# An antibody Fv against small ribosomal subunit protein bS16

The binder covers a surface of small ribosomal subunit protein bS16 built mostly from strands and loops, where aromatic side chains lie among many positively charged ones.

Target sequence: MVKLRLKRFGRRNRSHYRITAVDGRRPRDSRVLEELGWYDPRAKTADQQVSLNRERIEHWLSVGAQPSDTLRNLLVRHGIVVRNK

Starting Fv: VH: QITLKESGPTLVKPTQTLTLTCTFSGFSDSASYILDSWIRQPPGKALEWLASIYLDDDKDYNPSLKSRLTVTKDTSKNQVVLTMTNMDPVDTATYYCARDKFSSFAYWGQGTLVTVSS VL: DIQMTQSPSSLSTSVGDRVTITCRASQDIDDDLAWYQQKPGKAPKLLIYDANNLQSGVASRFSGSGSGTDFTFTISSLQPEDVATYFCQQSDDDPYTFGQGTKLEIK

Folding the sequences together gives this model.
Amino acid sequence: MVKLRLKRFGRRNRSHYRITAVDGRRPRDSRVLEELGWYDPRAKTADQQVSLNRERIEHWLSVGAQPSDTLRNLLVRHGIVVRNK
Amino acid sequence: QITLKESGPTLVKPTQTLTLTCTFSGFSDSASYILDSWIRQPPGKALEWLASIYLDDDKDYNPSLKSRLTVTKDTSKNQVVLTMTNMDPVDTATYYCARDKFSSFAYWGQGTLVTVSS
Amino acid sequence: DIQMTQSPSSLSTSVGDRVTITCRASQDIDDDLAWYQQKPGKAPKLLIYDANNLQSGVASRFSGSGSGTDFTFTISSLQPEDVATYFCQQSDDDPYTFGQGTKLEIK
Repeated sequence: MVKLRLKRFGRRNRSHYRITAVDGRRPRDSRVLEELGWYDPRAKTADQQVSLNRERIEHWLSVGAQPSDTLRNLLVRHGIVVRNK
Repeated sequence: QITLKESGPTLVKPTQTLTLTCTFSGFSDSASYILDSWIRQPPGKALEWLASIYLDDDKDYNPSLKSRLTVTKDTSKNQVVLTMTNMDPVDTATYYCARDKFSSFAYWGQGTLVTVSS
Repeated sequence: DIQMTQSPSSLSTSVGDRVTITCRASQDIDDDLAWYQQKPGKAPKLLIYDANNLQSGVASRFSGSGSGTDFTFTISSLQPEDVATYFCQQSDDDPYTFGQGTKLEIK
């Protein structure tokens, strides 16, 4: 099962997050299948806050990928439809 | 087609200030990055990270060199500039600019050797 | 600062051999580790990110493994063009730090 996750990076006082598609079926093989963008929760303006590859995110969602709760809220806030299950 | 190019002096005298410019080209809206960095390599030695500048103009400096470093950017010229004060012969190194893919440096310039000598 | 210690410092082996290089971090860095290849007079080239993910356009004979403090870089079958110095780099916290490198040569 593919999952969509936020992964923290950057310095500890100024966290940034990667939006990634990962294979969640094998924890030891949780390699990144695709980088889908990034999110900076402390950016000054909305246009500096997030970069989304909408086409690829929508593709993964369409084939049943499950976003984390936090990522789901972020996607919905930016107009991406996320189905339950 | 994606290139980063360092420019600036190749010979600097001790105590002088070094200014290096990195010019970015060939990046499009399809390229995702969040920071640009300066990294140096003394001859035959390990790479040393110097400074990074983020899209929102936030900056990080290597604590051991912070008092000597300033990084700025000019987005209209696609340039990032490093200034390093009080140069010493131990600062002789190849200086690289790099652009990240999530704090891993996926894109590098060719590097410029800066020699600090009388 | 997080110190990165590589082993061995140099290695000489034959075309077709399996090459293994290790990197140890002075503290837990989760999987925030990258591997680079550097040829003389050239900039580093990113091979592996997040400990085990192959960068786009990099040959499949290169691989990485590990988490926490102990990491391994492997070339499954050494090719002549793989003669280079290889570095690890942690991205868990600033300052970002690099290993001293492993110089790989062919007998």

Binder residues carry the prefix HC (heavy chain) or LC (light chain), while unprefixed residues belong to the target. Numbering is sequential along each chain. Every structure and effect here is computed, and none is confirmed by experiment.

## The light chain beside K7 and R11

LC D50P replaces a CDR-L2 aspartate that forms salt bridges with K7 and R18. Introducing it is predicted to lower binding, so the starting design remains the current lead. The variant cannot be placed reliably on the target. Proline removes the charge and restricts the backbone, and either could be responsible.

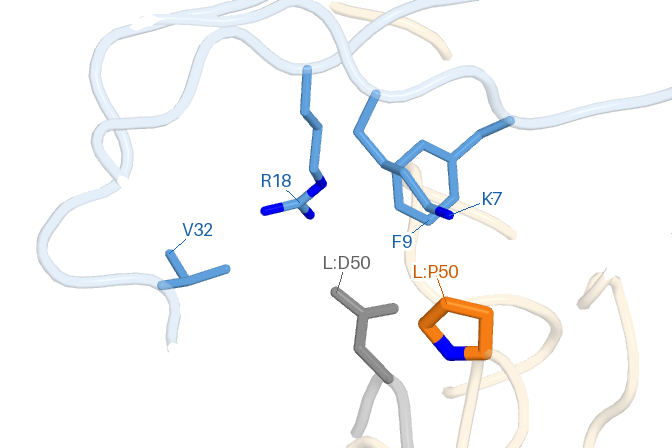
LC D50P near K7, F9, R18 and V32, with the old side chain gray, the new one orange and target residues blue. Dashes in these pictures mark polar contacts in a single prediction; some don't hold up in repeat predictions, and the text doesn't count them.

LC D94T changes a CDR-L3 aspartate that only grazes R11. The variant is expected to leave the Fv better able to bind, and it becomes the current lead. Threonine packs against R11, suggesting that fit matters more than charge here. HC L35 now meets F9, LC D32 pairs with K7, and R18 trades its salt bridge from LC D50 to HC D100, while HC F102 loses its packing on F9 and R18.

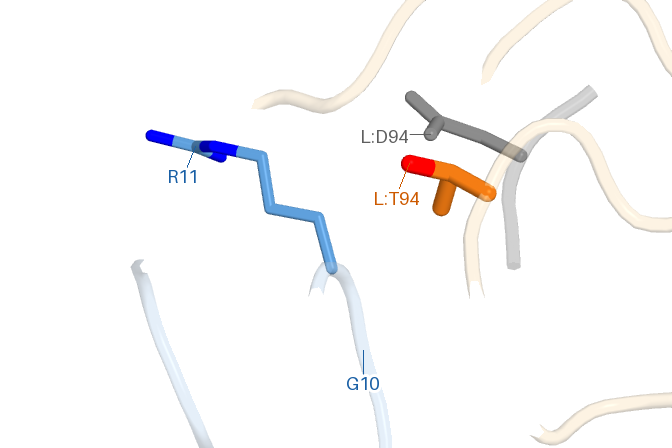
LC D94T beside G10 and R11.

## The loops around R11, R14 and H16

HC D56R comes with the reversion LC T94D. In CDR-H2, HC D56 pairs with R14, rests on Q48 and lies near the like-charged D40, while LC T94 packs against R11. Together the mutations make for a worse predicted binder and are dropped. Arginine gains a salt bridge to D40 but brings positive charge near R14. The restored aspartate still contacts R11, and R18 returns to LC D50. The reversion alone could explain the loss.

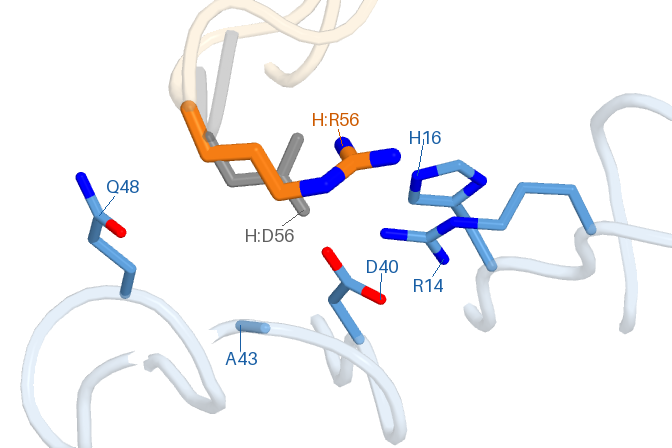
HC D56R among R14, H16, D40 and Q48.

LC T94N puts an amide in place of the threonine against R11. The variant is computed to bind worse, and threonine stays. Asparagine also packs on R11, but despite some gains elsewhere, HC L35 leaves F9, LC Y49 leaves V32, and R18 again switches to LC D50. Small size and polarity apparently do not suffice.

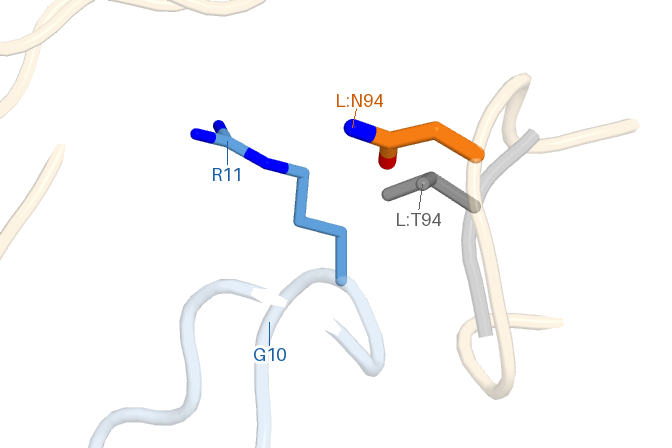
LC T94N beside G10 and R11.

HC Y54N and HC S103R together replace a CDR-H2 tyrosine lying against H16 and a CDR-H3 serine that brushes F9 and R18. Introducing the pair is predicted to lower binding sharply, and neither is kept. No dependable bound arrangement emerges. Lost aromatic packing and a bulky cation near R18 are both plausible causes, which this variant cannot separate.

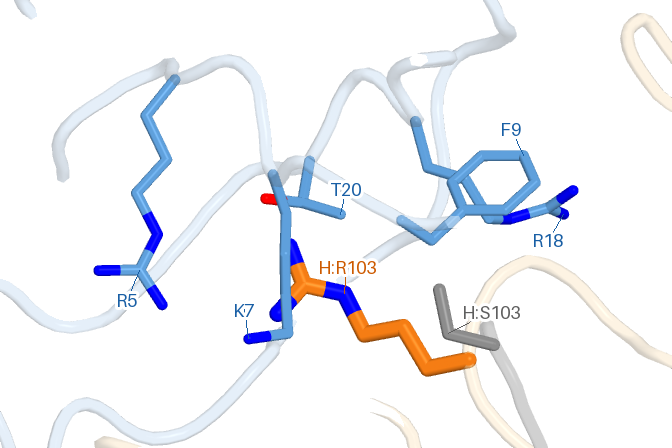
HC S103R, laid onto the earlier design's pose, near K7, F9 and R18.

LC T94L offers R11 a larger, nonpolar neighbor in place of threonine. The variant is expected to leave the Fv less able to bind and is set aside. Leucine packs on R11 and HC F102 gains contacts, but the losses seen with asparagine recur. Since aspartate, asparagine and leucine all fall short, threonine's β-branched shape or its hydroxyl may help seat the surrounding loops.

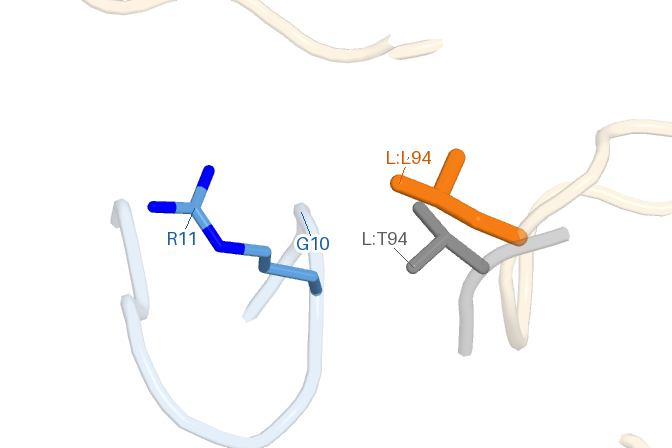
LC T94L beside G10 and R11.

## The F9 patch and its flanks

HC L35I alters a CDR-H1 leucine that rests on F9. Against bS16, it makes for a better predicted binder and joins the current lead. Isoleucine keeps the F9 contact. Nearby, HC Y33 gains packing on F9 and a hydrogen bond to H16, and HC A31 gains a backbone hydrogen bond to W38. HC I34 releases F9 and W38, and HC D56 releases Q48. Moving the side chain's branch point probably resettles the loop on the aromatic patch.

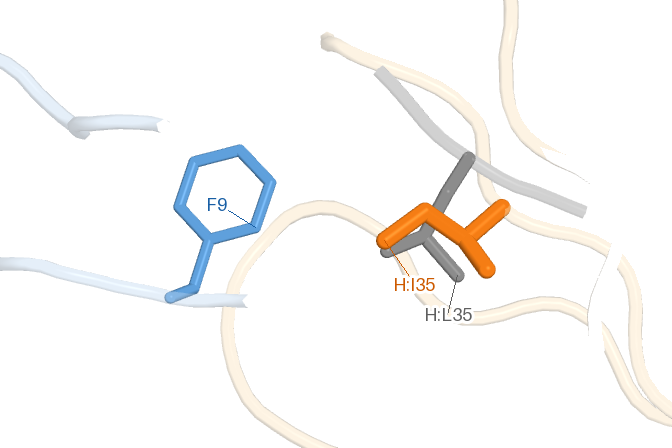
HC L35I against F9.

HC D56S is paired with LC N52Q. The aspartate bridges to R14 while sitting near D40, and the CDR-L2 asparagine makes a backbone hydrogen bond to R31. The variant binds better in the model, so both mutations are carried forward. Serine only skims D40 and Q48, while glutamine packs on D29 and hydrogen bonds to its backbone. The recently gained hydrogen bonds of HC A31 and HC Y33 disappear. The benefit could come from relieved repulsion with D40, glutamine's longer reach, or both.

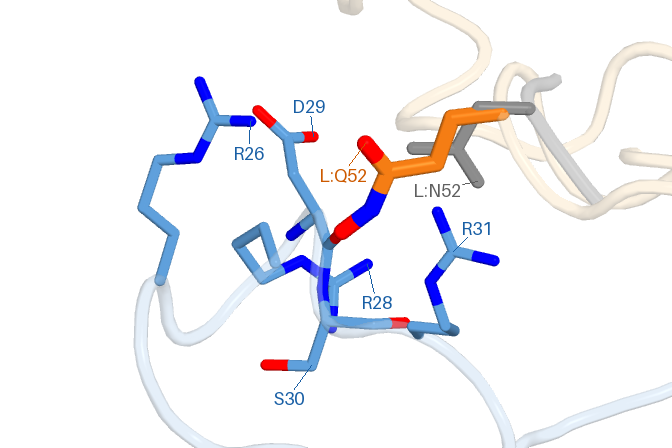
LC N52Q near R28, D29, S30 and R31.

## CDR-H1 and its neighbors along W38 and G10

HC A31N enlarges an alanine in slight contact with E35, G37 and W38. Introducing it is predicted to leave binding about the same, and the current lead stands. Asparagine brushes those residues and the target's N53, and HC S103 gains a hydrogen bond to the G10 backbone. The position seems too peripheral to matter much.

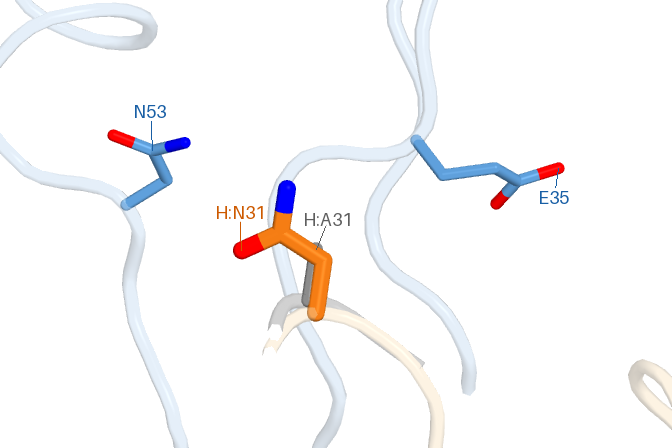
HC A31N near the target's E35 and N53.

HC S32M lengthens a serine that scarcely reaches W38. The variant is expected to leave the Fv about as able to bind and is not adopted. Methionine engages W38 no more closely, so it probably buries little extra surface. The bond from HC S103 to G10 appears again.

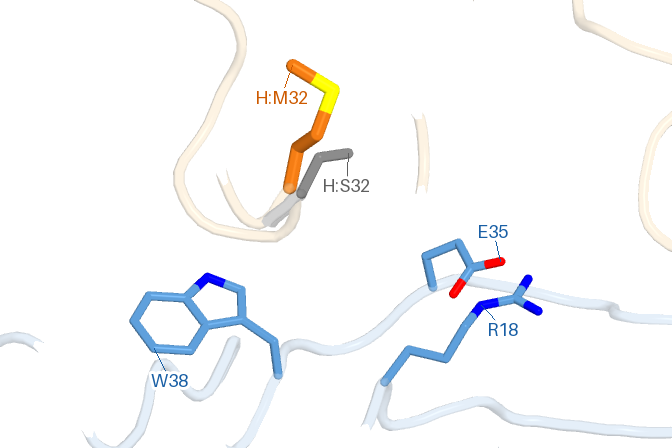
HC S32M near R18, E35 and W38.

HC A31S adds a hydroxyl to the alanine bordering E35, G37 and W38. In the model it makes for an essentially unchanged binder, so alanine stays. Serine's contacts remain slight, consistent with a tolerant edge. HC S103 bonds to G10, while LC D30 loses a salt bridge with R28.

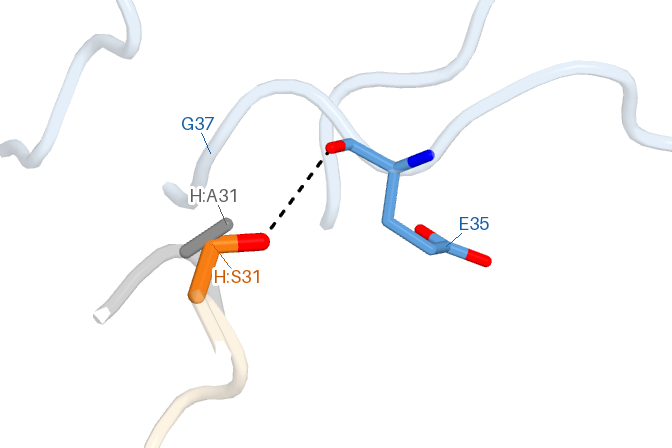
HC A31S beside E35 and G37.

HC S32M, at the fringe of W38, returns with LC Y96F, which changes a CDR-L3 tyrosine grazing G10 and R11. The variant is computed to bind about as well, and the current lead is retained. Methionine remains marginal, while phenylalanine packs on G10. Because HC S32M alone is also neutral, the tyrosine's hydroxyl appears dispensable.

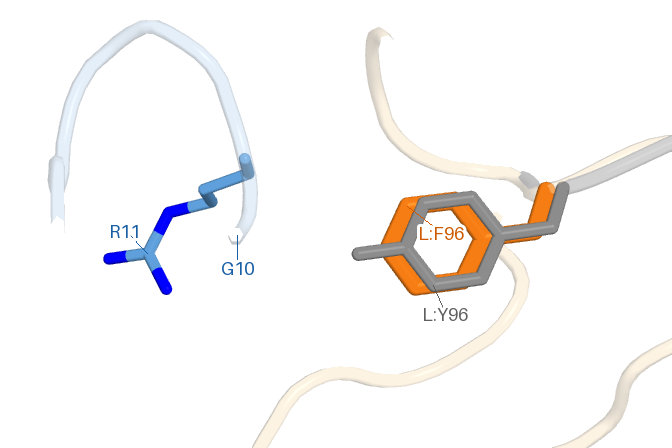
LC Y96F beside G10 and R11.

HC Y33M and LC Y96S each remove a ring, the first packed against F9, H16 and W38, the second lightly touching G10 and R11. Introducing both is predicted to lower binding greatly, and the tyrosines stay. Neither replacement holds a stable contact, and LC D30 loses R28. New contacts from HC A31, HC L55 and HC S56 do not compensate. Uncovering the aromatic patch is a likely cause, although LC Y96S may contribute.

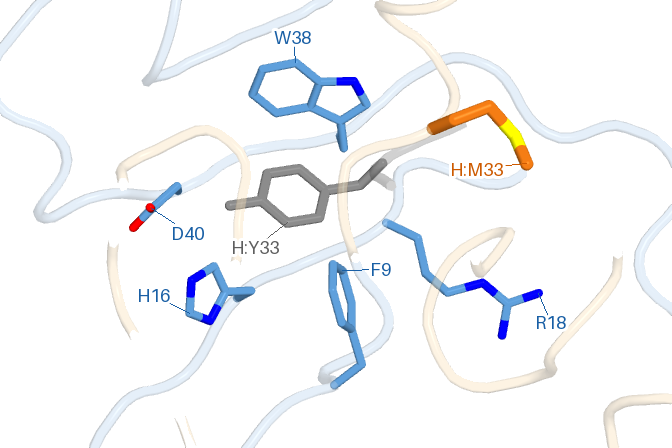
HC Y33M among F9, H16, R18 and W38.

HC S103Y places a ring where the CDR-H3 serine just reaches F9. The variant is expected to leave the Fv less able to bind and is dropped. Tyrosine packs on F9 and G10, but LC D30 loses its salt bridge to R28 and LC Q52 its hydrogen bond to D29. Bulk here may shift the Fv at the light chain's expense.

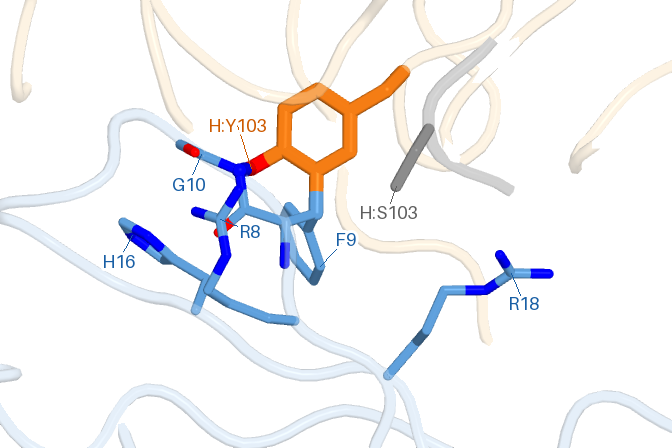
HC S103Y near R8, F9, G10, H16 and R18.

HC S32T adds a methyl group to the serine at the edge of W38. It makes for much the same predicted binder, and the current lead holds. Threonine still only brushes W38, and the bond from HC S103 to G10 again brings no evident benefit.

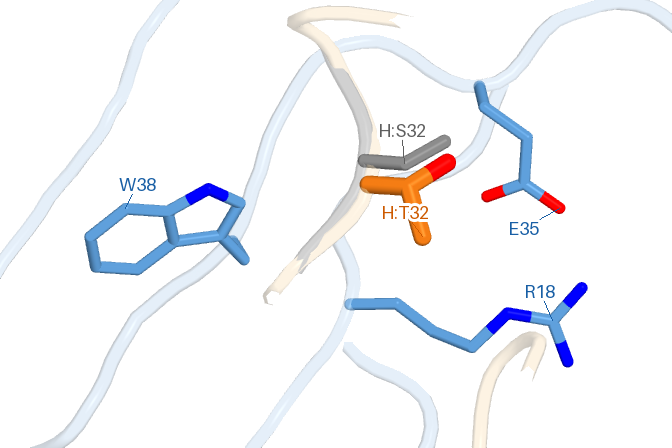
HC S32T near R18, E35 and W38.

## The whole interface

The best design carries HC L35I, HC D56S, LC N52Q and LC D94T, and is predicted to bind far better than the start, with a confidently modelled interface.

Final Fv: VH: QITLKESGPTLVKPTQTLTLTCTFSGFSDSASYIIDSWIRQPPGKALEWLASIYLSDDKDYNPSLKSRLTVTKDTSKNQVVLTMTNMDPVDTATYYCARDKFSSFAYWGQGTLVTVSS VL: DIQMTQSPSSLSTSVGDRVTITCRASQDIDDDLAWYQQKPGKAPKLLIYDAQNLQSGVASRFSGSGSGTDFTFTISSLQPEDVATYFCQQSDDTPYTFGQGTKLEIK

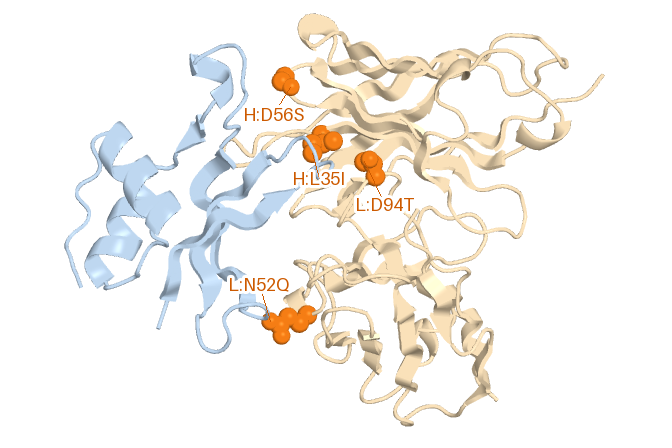
The final complex, with bS16 pale blue, the Fv pale orange and side chains that differ from the start as orange spheres.

The predictions favor aromatic and aliphatic side chains over the target's rings: HC Y33 across F9, H16 and W38, HC I35 on F9, HC Y54 on H16 and HC L55 on W38, with HC F102 alongside on E35. Around them, acidic residues meet basic ones. HC D60 pairs with R11, LC D30 with R28, LC D31 and LC D32 with K7, and LC D92 with R8 and R12, while LC D50 rests on K7 and LC D93 on R12.

Neutral polar residues are favored elsewhere: threonine at LC 94 against R11 and, as a pair, serine at HC 56 and glutamine at LC 52. LC Q52 and LC N53 hydrogen bond to the target's backbone at D29 and V32.

The substitutions tried at HC 31 and HC 32 offer no predicted gain. The predictions disfavor proline at LC 50, bulk at HC 103, and aspartate, asparagine or leucine at LC 94. They also caution against replacing HC Y33 or HC Y54, although each is changed only alongside another mutation.